# Nanobody edits against a Chloroflexota CYTH domain-containing protein

The target is a CYTH domain-containing protein from Chloroflexota, possibly a single domain of it. Its site consists of strands and an adjoining loop.

Target sequence: MIRIRKTYTGVNPELLYAEIRDFTLKQGAVRGEDKLETYTLPDQSADFITRGTLTFNVKGEPGKESLRVHIVGSARGETKLMLDADEAHFPQEKLNAIQEDLDFIFGSYEAEG

Starting nanobody: QVQLQESGGGLVQPGGSLRLSCAASGGTSSFSLESWVRQAPGEGREWVSSIDVEFDFIFYADSVKGRFTIARDNVKNTLYLLMDSLKSDDTAVYYCAKEDYGEGGREFTHWGQGTQVTVSS

Backbone model:
């Protein structure tokens, strides 16, 4: 299991969710579960915390997960990304390609840590 | 039905510390996001901090960053807020909020009754 964590500042979590789904599908991944949850915060700016989960399955094996993506963020602040890859079923070169796409679009927003 | 109960509030001098707790009872404890929210007299609610339960992603409002710490005890299923370097501006009723998405994907928020924090010299 390979786990990758990234933190972004000023990135819309719904946008990140949609883009990383597209990057992953571009690598030929088989779609599993798509789940996007928005939690309204009771403050004067009407901000949200968004939680997104994407899973991708081993080809021909529904319910056998090869990659899980988890995104949690706020439009006002930080958005955090976690990629969990089963290295036996999700090739490193595809994971690298997804990360290259992320860096191309969002790299300038990445926070240290 | 889930019931949330805050505790640990009180009167404290500026610069002091408090630990708030929020215990859940009476239902399933599979929440996705847990938060502290406060309300000062005559003001609207102010978000303080949140934790994503699955991966412990933690977020703070700028006004409390560096002074407050959110934490969970997964064994006791209890949410904490450790408050240090308290200021008079921190005087408020503090609520915990625990959120899930039930069947059908509809957001549902459970609120506690609140605990009073008063910072006074």
């Amino acid at each position: 299991m390979i786990r990758i964590r990234k933190t972004y500042t000023g990135v819309n979590p719904e946008l990140l969710y949609a883009e990383i789904r597209d990057f992953t599908l571009k690598q030929g991944a088989v779609r599993g579960e798509d789940k996007l949850e928005t939690y309204t915060l009771p403050d004067q700016s009407a901000d949200f915390i968004t939680r997104g989960t994407l899973t991708f399955n081993v080809k021909g094996e529904p319910g056998k997960e090869s990659l899980r993506v988890h995104i949690v963020g706020s439009a006002r602040g930080e958005t955090k990304l976690m990629l969990d890859a089963d290295e036996a079923h999700f090739p490193q070169e595809k994971l690298n390609a997804i990360q290259e796409d992320l860096d191309f679009i969002f790299g300038s927003y990445e926070a240290e840590g | 039905q889930v019931q949330l109960q805050e505790s640990g509030g009180g009167l404290v001098q500026p610069g002091g510390s408090l630990r708030l707790s929020c215990a859940a009872s009476g239902g399933t404890s599979s929440f996705s996001l847990e938060s502290w929210v406060r309300q000062a007299p005559g003001e609207g609610r102010e978000w303080v901090s949140s934790i994503d339960v699955e991966f412990d992603f933690i977020f703070y409002a700028d006004s409390v960053k560096g002074r407050f710490t959110i934490a969970r005890d997964n064994v006791k299923n209890t949410l904490y807020l450790l408050m240090d370097s308290l200021k008079s501006d921190d005087t408020a009723v503090y609520y915990c909020a625990k959120e899930d998405y039930g069947e059908g994907g509809r957001e549902f928020t459970h609120w506690g009754q609140g605990t009073q924090v008063t910072v006074s010299s």

The target's strands present Tyr39, Arg51 and a largely nonpolar patch around Ile49, Val72 and Met82, while its loop includes Leu41 and Pro42. Numbering is sequential along each chain and follows no antibody scheme. All structures and outcomes are computed, and none has been measured.

## Phenylalanine 57 to arginine

Binder Phe57, in CDR2, rests against target Arg5, His70, Val72, Lys80 and Met82. How does the arginine candidate compare with the starting design, the first incumbent?

It probably underperforms. No reliable pose emerges, but a positive charge plausibly suits this partly nonpolar, partly basic patch poorly.

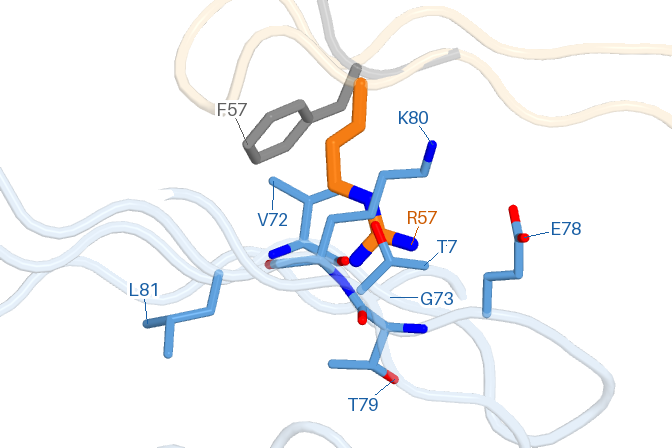
Phenylalanine 57 to arginine is overlaid on the earlier pose, with the old side chain gray, the new one orange and target residues, including Val72 and Lys80, blue. These views use one predicted model apiece and draw its polar contacts as dashes; the text goes by what most predictions agree on, which may be fewer bonds.

## Serine 32 to aspartate

Binder Ser32, in CDR1, touches and hydrogen-bonds to target Arg51. Is predicted binding lower or higher with aspartate?

Essentially the same, so the incumbent stays. Asp32 forms a salt bridge with target Arg51 and a hydrogen bond to Tyr39, but repulsion from target Glu37 may cancel the benefit.

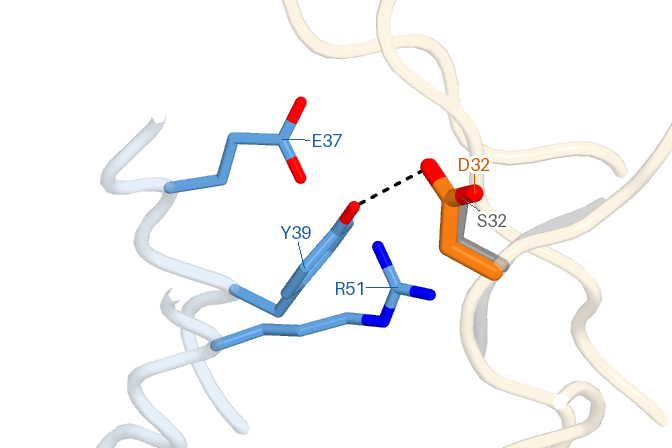
Serine 32 to aspartate appears with target Glu37, Tyr39 and Arg51.

## Aspartate 52 to asparagine, glutamate 99 to aspartate

Binder Asp52 (CDR2) pairs with target Arg51, hydrogen-bonds to His70 and touches Val72. Binder Glu99 (CDR3) lies against target Tyr39. What do these edits do to the strength of the complex?

They are predicted to weaken it, and the pose is uncertain. Losing the charge that faces Arg51 is a plausible cause, although neither edit is tested alone.

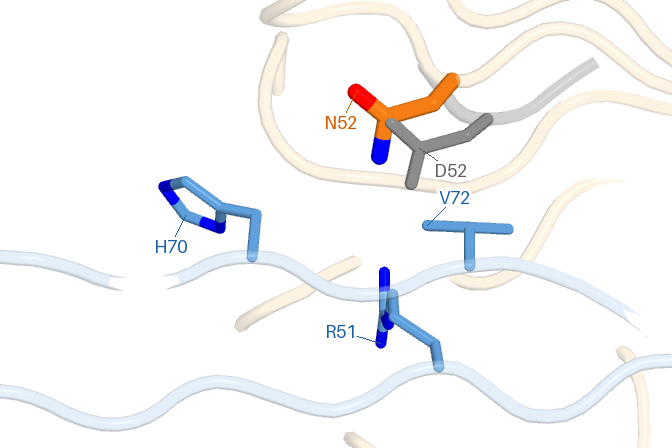
Aspartate 52 to asparagine appears with target Arg51, His70 and Val72.

## Serine 32 to methionine, tyrosine 101 to leucine

Binder Ser32 hydrogen-bonds to target Arg51. Binder Tyr101 (CDR3) covers target Glu37, Thr38 and Tyr39, hydrogen-bonding to the Thr38 backbone. How do the edits affect binding?

They are expected to impair it. Both remove a hydrogen-bonding hydroxyl, which may matter, but there is no dependable pose to inspect.

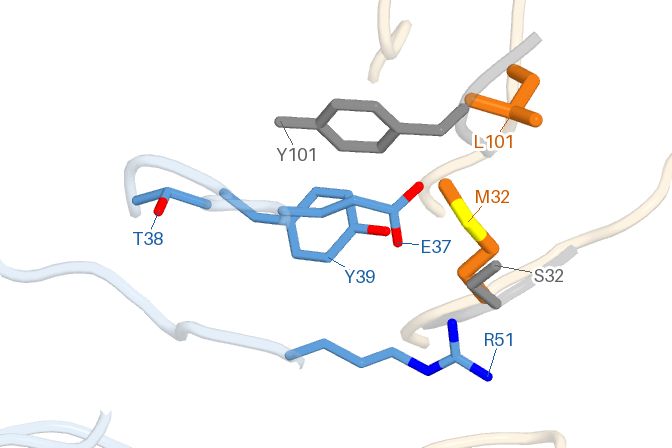
Serine 32 to methionine and tyrosine 101 to leucine appear with target Glu37, Thr38, Tyr39 and Arg51.

## Glutamate 99 to phenylalanine

Binder Glu99 leans on target Tyr39. Is the phenylalanine candidate an upgrade or a downgrade?

A large predicted upgrade, and the new incumbent. Phe99 keeps target Tyr39 and reaches Pro42, while binder Glu54 gains contacts with target Arg68 and His70. A nonpolar side chain probably suits the tyrosine and proline rings better than a carboxylate, which is costly to shield from water.

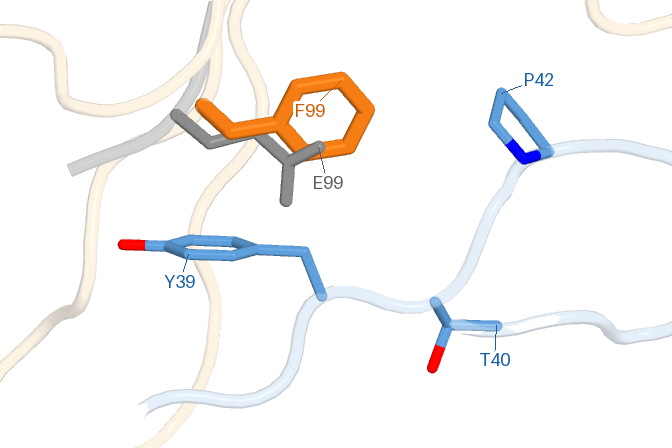
Glutamate 99 to phenylalanine appears with target Tyr39, Thr40 and Pro42.

## Phenylalanine 31 to asparagine, phenylalanine 99 to leucine

Binder Phe31 (CDR1) has no consistent partner, while Phe99 touches target Tyr39 and Pro42. How does this candidate compare with the incumbent?

It probably outperforms it, and both edits carry forward. Asn31 hydrogen-bonds to target Arg51 as binder Ser32 lets go, and Leu99 retains target Tyr39. Binder Phe59 also reaches target Ile49. Position 99 apparently needs no aromatic ring, though the credit cannot be divided between the edits.

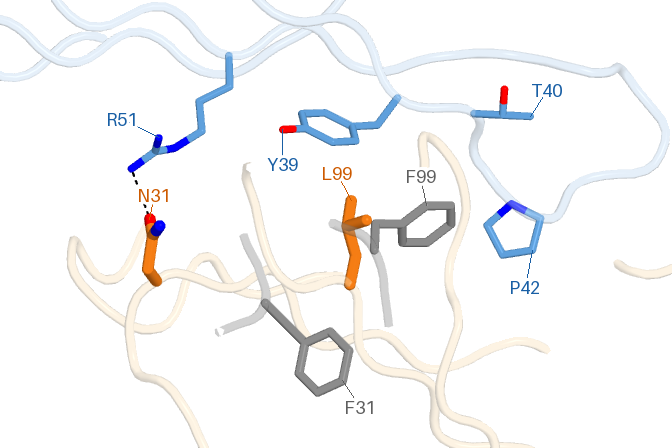
Phenylalanine 31 to asparagine and phenylalanine 99 to leucine appear with target Tyr39, Pro42 and Arg51.

## Glutamate 54 to glutamine, phenylalanine 59 to aspartate

In CDR2, Glu54 grazes target Arg51, and Phe59 covers target Ile49, Val72, Gly73 and Lys80. Is binding lower or higher after these edits?

Much lower, by prediction, with no trustworthy pose. Trading a ring for a short acid on a nonpolar surface is the likelier cause, though neutralizing position 54 may contribute.

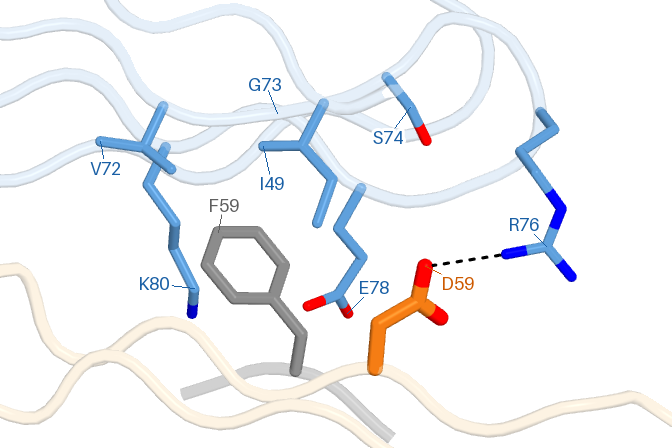
Phenylalanine 59 to aspartate appears with target Ile49, Val72, Gly73 and Lys80.

## Phenylalanine 55 to tyrosine, phenylalanine 108 to glutamate

Binder Phe55 (CDR2) touches target His70 and Met82, and its backbone hydrogen-bonds to Arg5. Binder Phe108 (CDR3) sits against target Leu41 and Pro42. What happens to the strength of the complex?

The modelled complex weakens. Tyr55 preserves the old contacts, whereas Glu108 makes no lasting ones, which suggests that lost packing against the target loop is responsible.

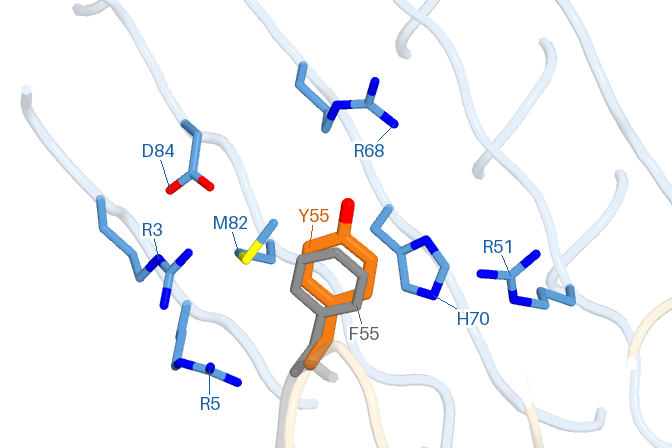
Phenylalanine 55 to tyrosine appears with target Arg5, His70 and Met82.

## Phenylalanine 57 to tyrosine

Binder Phe57 now nestles among target His70, Val72, Lys80, Leu81 and Met82. What does adding a hydroxyl do to binding?

It impairs predicted binding. Tyr57 keeps only Val72 and Lys80, probably because the hydroxyl stops the ring from seating fully.

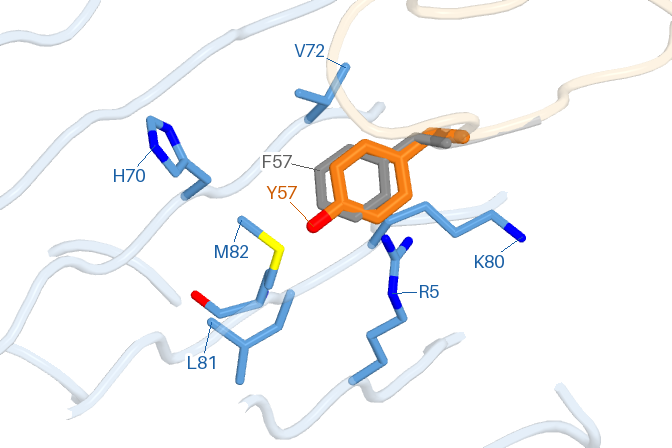
Phenylalanine 57 to tyrosine appears with target His70, Val72, Lys80, Leu81 and Met82.

## Phenylalanine 57 to tyrosine, glycine 102 to lysine

Binder Phe57 occupies that same patch, and the backbone of Gly102 (CDR3) hydrogen-bonds to target Tyr39. Is this candidate an upgrade or a downgrade?

A large predicted downgrade. Tyr57 sheds the same contacts, and Lys102 loses the hydrogen bond. The drop exceeds that for tyrosine alone, so lysine probably adds its own penalty.

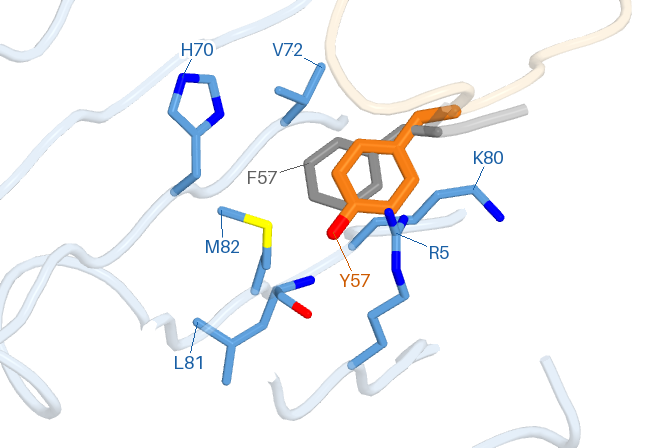
Phenylalanine 57 to tyrosine appears with target Arg5, His70, Val72 and Lys80.

## Arginine 106 to serine

Binder Arg106 (CDR3) shares a backbone-to-backbone hydrogen bond with target Thr40. How does the serine candidate compare?

It probably matches the incumbent, which stays. The bond survives, as one might expect of an interaction that uses no side chain.

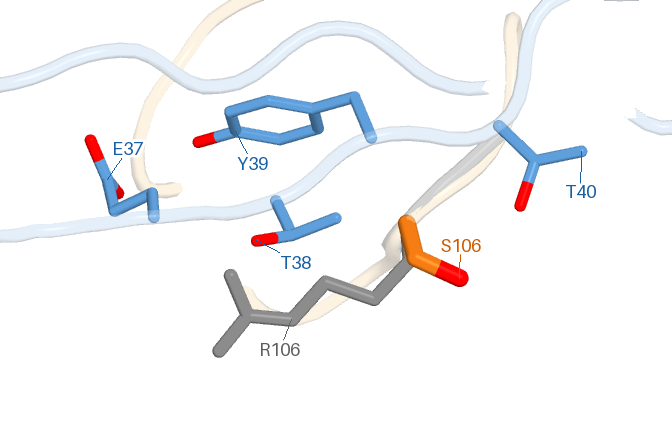
Arginine 106 to serine appears with target Glu37 through Thr40.

## Tyrosine 101 to isoleucine

Binder Tyr101 now lies against target Tyr39 and Arg51. Is predicted binding lower or higher with isoleucine?

Neither, and the edit is not kept. Ile101 touches both residues, suggesting that nonpolar bulk suffices here.

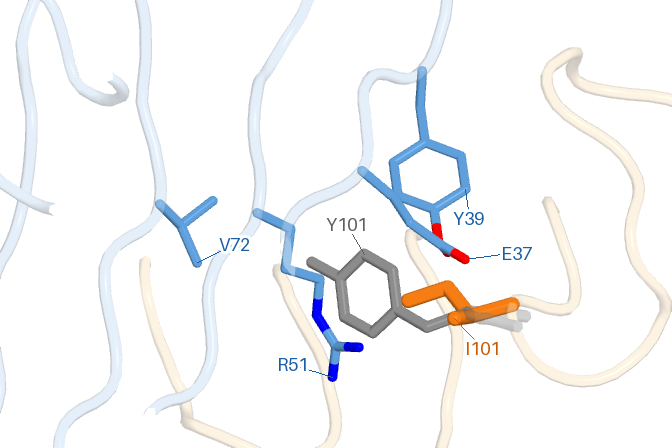
Tyrosine 101 to isoleucine appears with target Tyr39 and Arg51.

## Phenylalanine 55 to threonine, glutamate 107 to glycine

Binder Phe55 contacts target Arg5, His70 and Met82, while Glu107 (CDR3) only brushes target Thr40. What do the smaller residues do to the strength of the complex?

They are predicted to strengthen it, making this the incumbent. Thr55 keeps all three partners, and Gly107 skims target Tyr39. Binder Glu54 gains a salt bridge to target Arg51, and binder Gly102 a backbone hydrogen bond to target Glu37. Less bulk may let the loops settle, but either edit could be responsible.

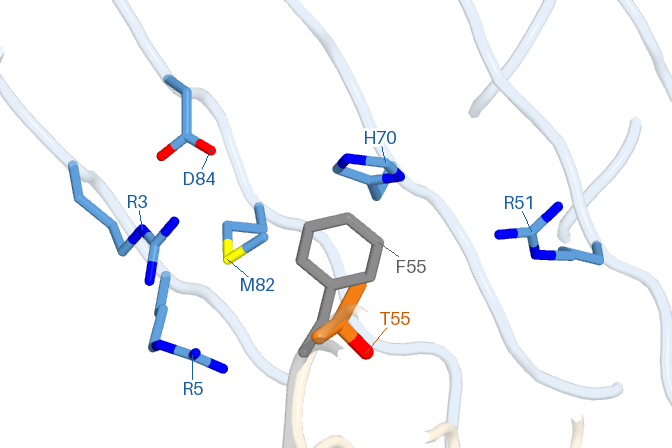
Phenylalanine 55 to threonine appears with target Arg5, Arg51, His70 and Met82.

## Phenylalanine 59 to arginine, glycine 102 to tyrosine

Binder Phe59 covers target Ile49, Val72, Gly73 and Lys80. The backbone of binder Gly102 hydrogen-bonds to target Glu37 and Tyr39. How do the edits affect binding?

They greatly impair computed binding, and the pose shifts. Arg59 leaves the patch to pair with target Asp47, close to the like-charged Arg76, while Tyr102 merely grazes target Lys35. Two anchors seem to be lost together.

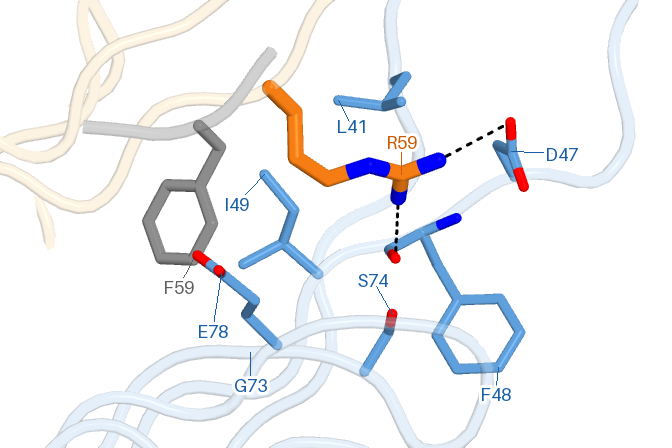
Phenylalanine 59 to arginine appears with target Asp47, Phe48 and Ile49.

## Phenylalanine 57 to tryptophan, phenylalanine 59 to arginine

These two binder rings share target Val72 and Lys80. Is replacing both an upgrade or a downgrade?

A large predicted downgrade. Trp57 gives up target His70, Leu81 and Met82 and takes over Phe59's partners, while Arg59 again pairs with target Asp47. One larger ring apparently cannot do the work of two.

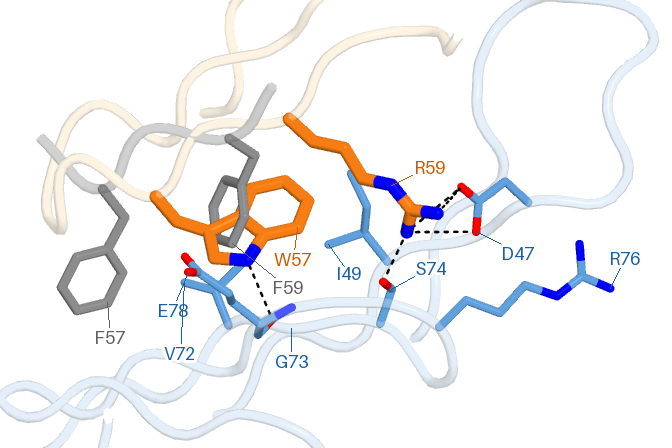
Phenylalanine 57 to tryptophan and phenylalanine 59 to arginine appear with target Asp47, Ile49 and Val72.

## Threonine 55 to isoleucine, glycine 107 to proline

Binder Thr55 contacts target Arg5, His70 and Met82, and binder Gly107 skims target Tyr39. How does this candidate compare with the incumbent?

It probably underperforms. Ile55 keeps the same partners and Pro107 presses against Tyr39, but binder Gly102 loses both backbone hydrogen bonds. Proline's rigidity may distort CDR3, though its effect is not isolated.

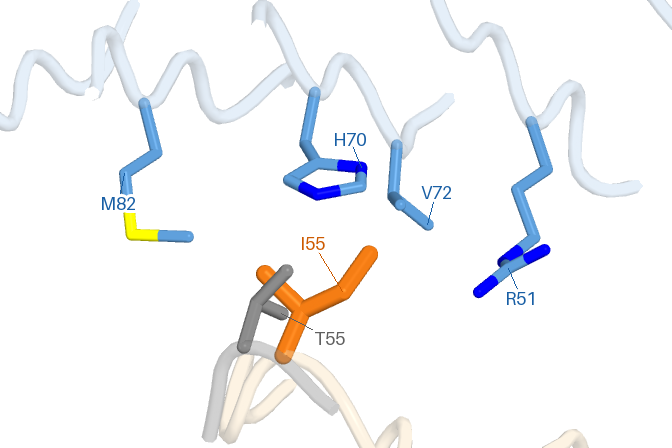
Threonine 55 to isoleucine appears with target His70, Val72 and Met82.

## Aspartate 52 to isoleucine, aspartate 56 to glutamate

In CDR2, Asp52 forms a salt bridge with target Arg51, and Asp56 lightly touches target Arg5. Is binding lower or higher after these edits?

It is predicted to be far lower. Ile52 exchanges the salt bridge for contact with target Val72, and Glu56 finds no stable partner. The missing charge pair is the likelier cause.

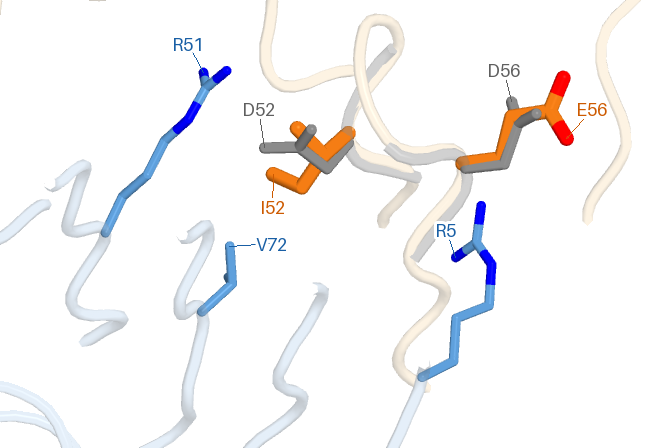
Aspartate 52 to isoleucine and aspartate 56 to glutamate appear with target Arg5, Arg51 and Val72.

## Leucine 33 to aspartate, glycine 102 to threonine

Binder Leu33 (CDR1) rests on target Ile49, and binder Gly102 hydrogen-bonds to target Glu37 and Tyr39. What happens to the strength of the complex?

The modelled complex weakens sharply. Asp33 hardly reaches Ile49, Thr102 keeps only the Tyr39 bond, and the binder framework loses contacts with target Leu41, Pro42 and Gln44. A charge beside Ile49 and crowding at position 102 may both contribute.

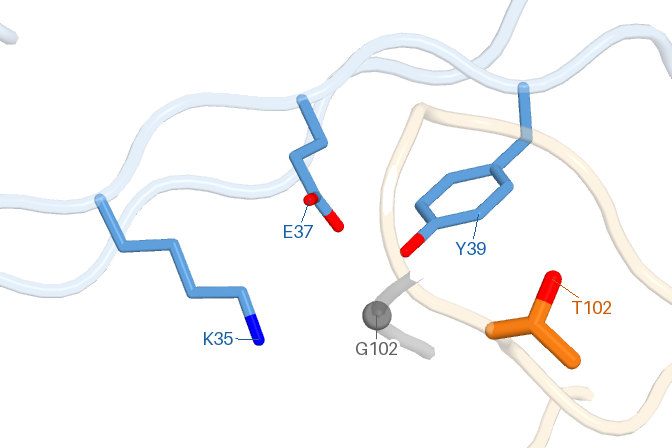
Glycine 102 to threonine appears with target Lys35, Glu37 and Tyr39.

## What this target wants

The best design overall combines phenylalanine 31 to asparagine, phenylalanine 55 to threonine, glutamate 99 to leucine (by way of phenylalanine) and glutamate 107 to glycine. It ranks far above the start, with a confidently predicted interface.

Final sequence: QVQLQESGGGLVQPGGSLRLSCAASGGTSSNSLESWVRQAPGEGREWVSSIDVETDFIFYADSVKGRFTIARDNVKNTLYLLMDSLKSDDTAVYYCAKLDYGEGGRGFTHWGQGTQVTVSS

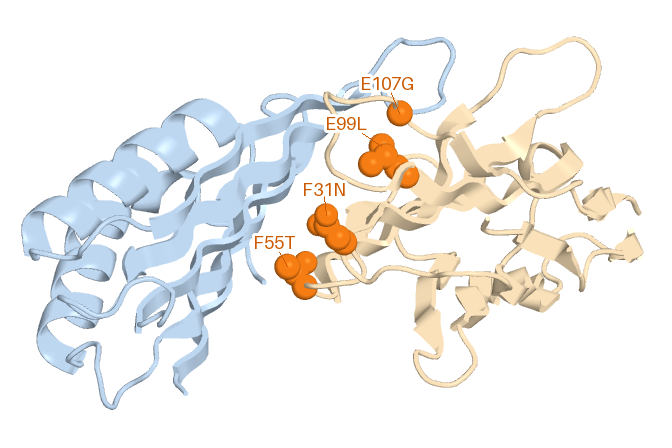
The final complex shows the target in pale blue and the binder in pale orange, with side chains that differ from the start as orange spheres.

The predictions favor phenylalanines at binder positions 57 and 59 over the target's Val72 patch, and a nonpolar side chain at 99 against target Tyr39. On evidence from paired edits, they also favor binder Leu33 on target Ile49, binder Phe108 on the target loop, and binder Asp52 opposite target Arg51, supported by binder Asn31 and Glu54. Threonine at 55 with glycine at 107 does well, and glycine appears best at 102, where the backbone makes the contacts. Position 101 tolerates isoleucine, and 106 tolerates serine.

The predictions argue against charges on the nonpolar patches, tyrosine at 57, removing the acid at 52 and adding bulk at 102.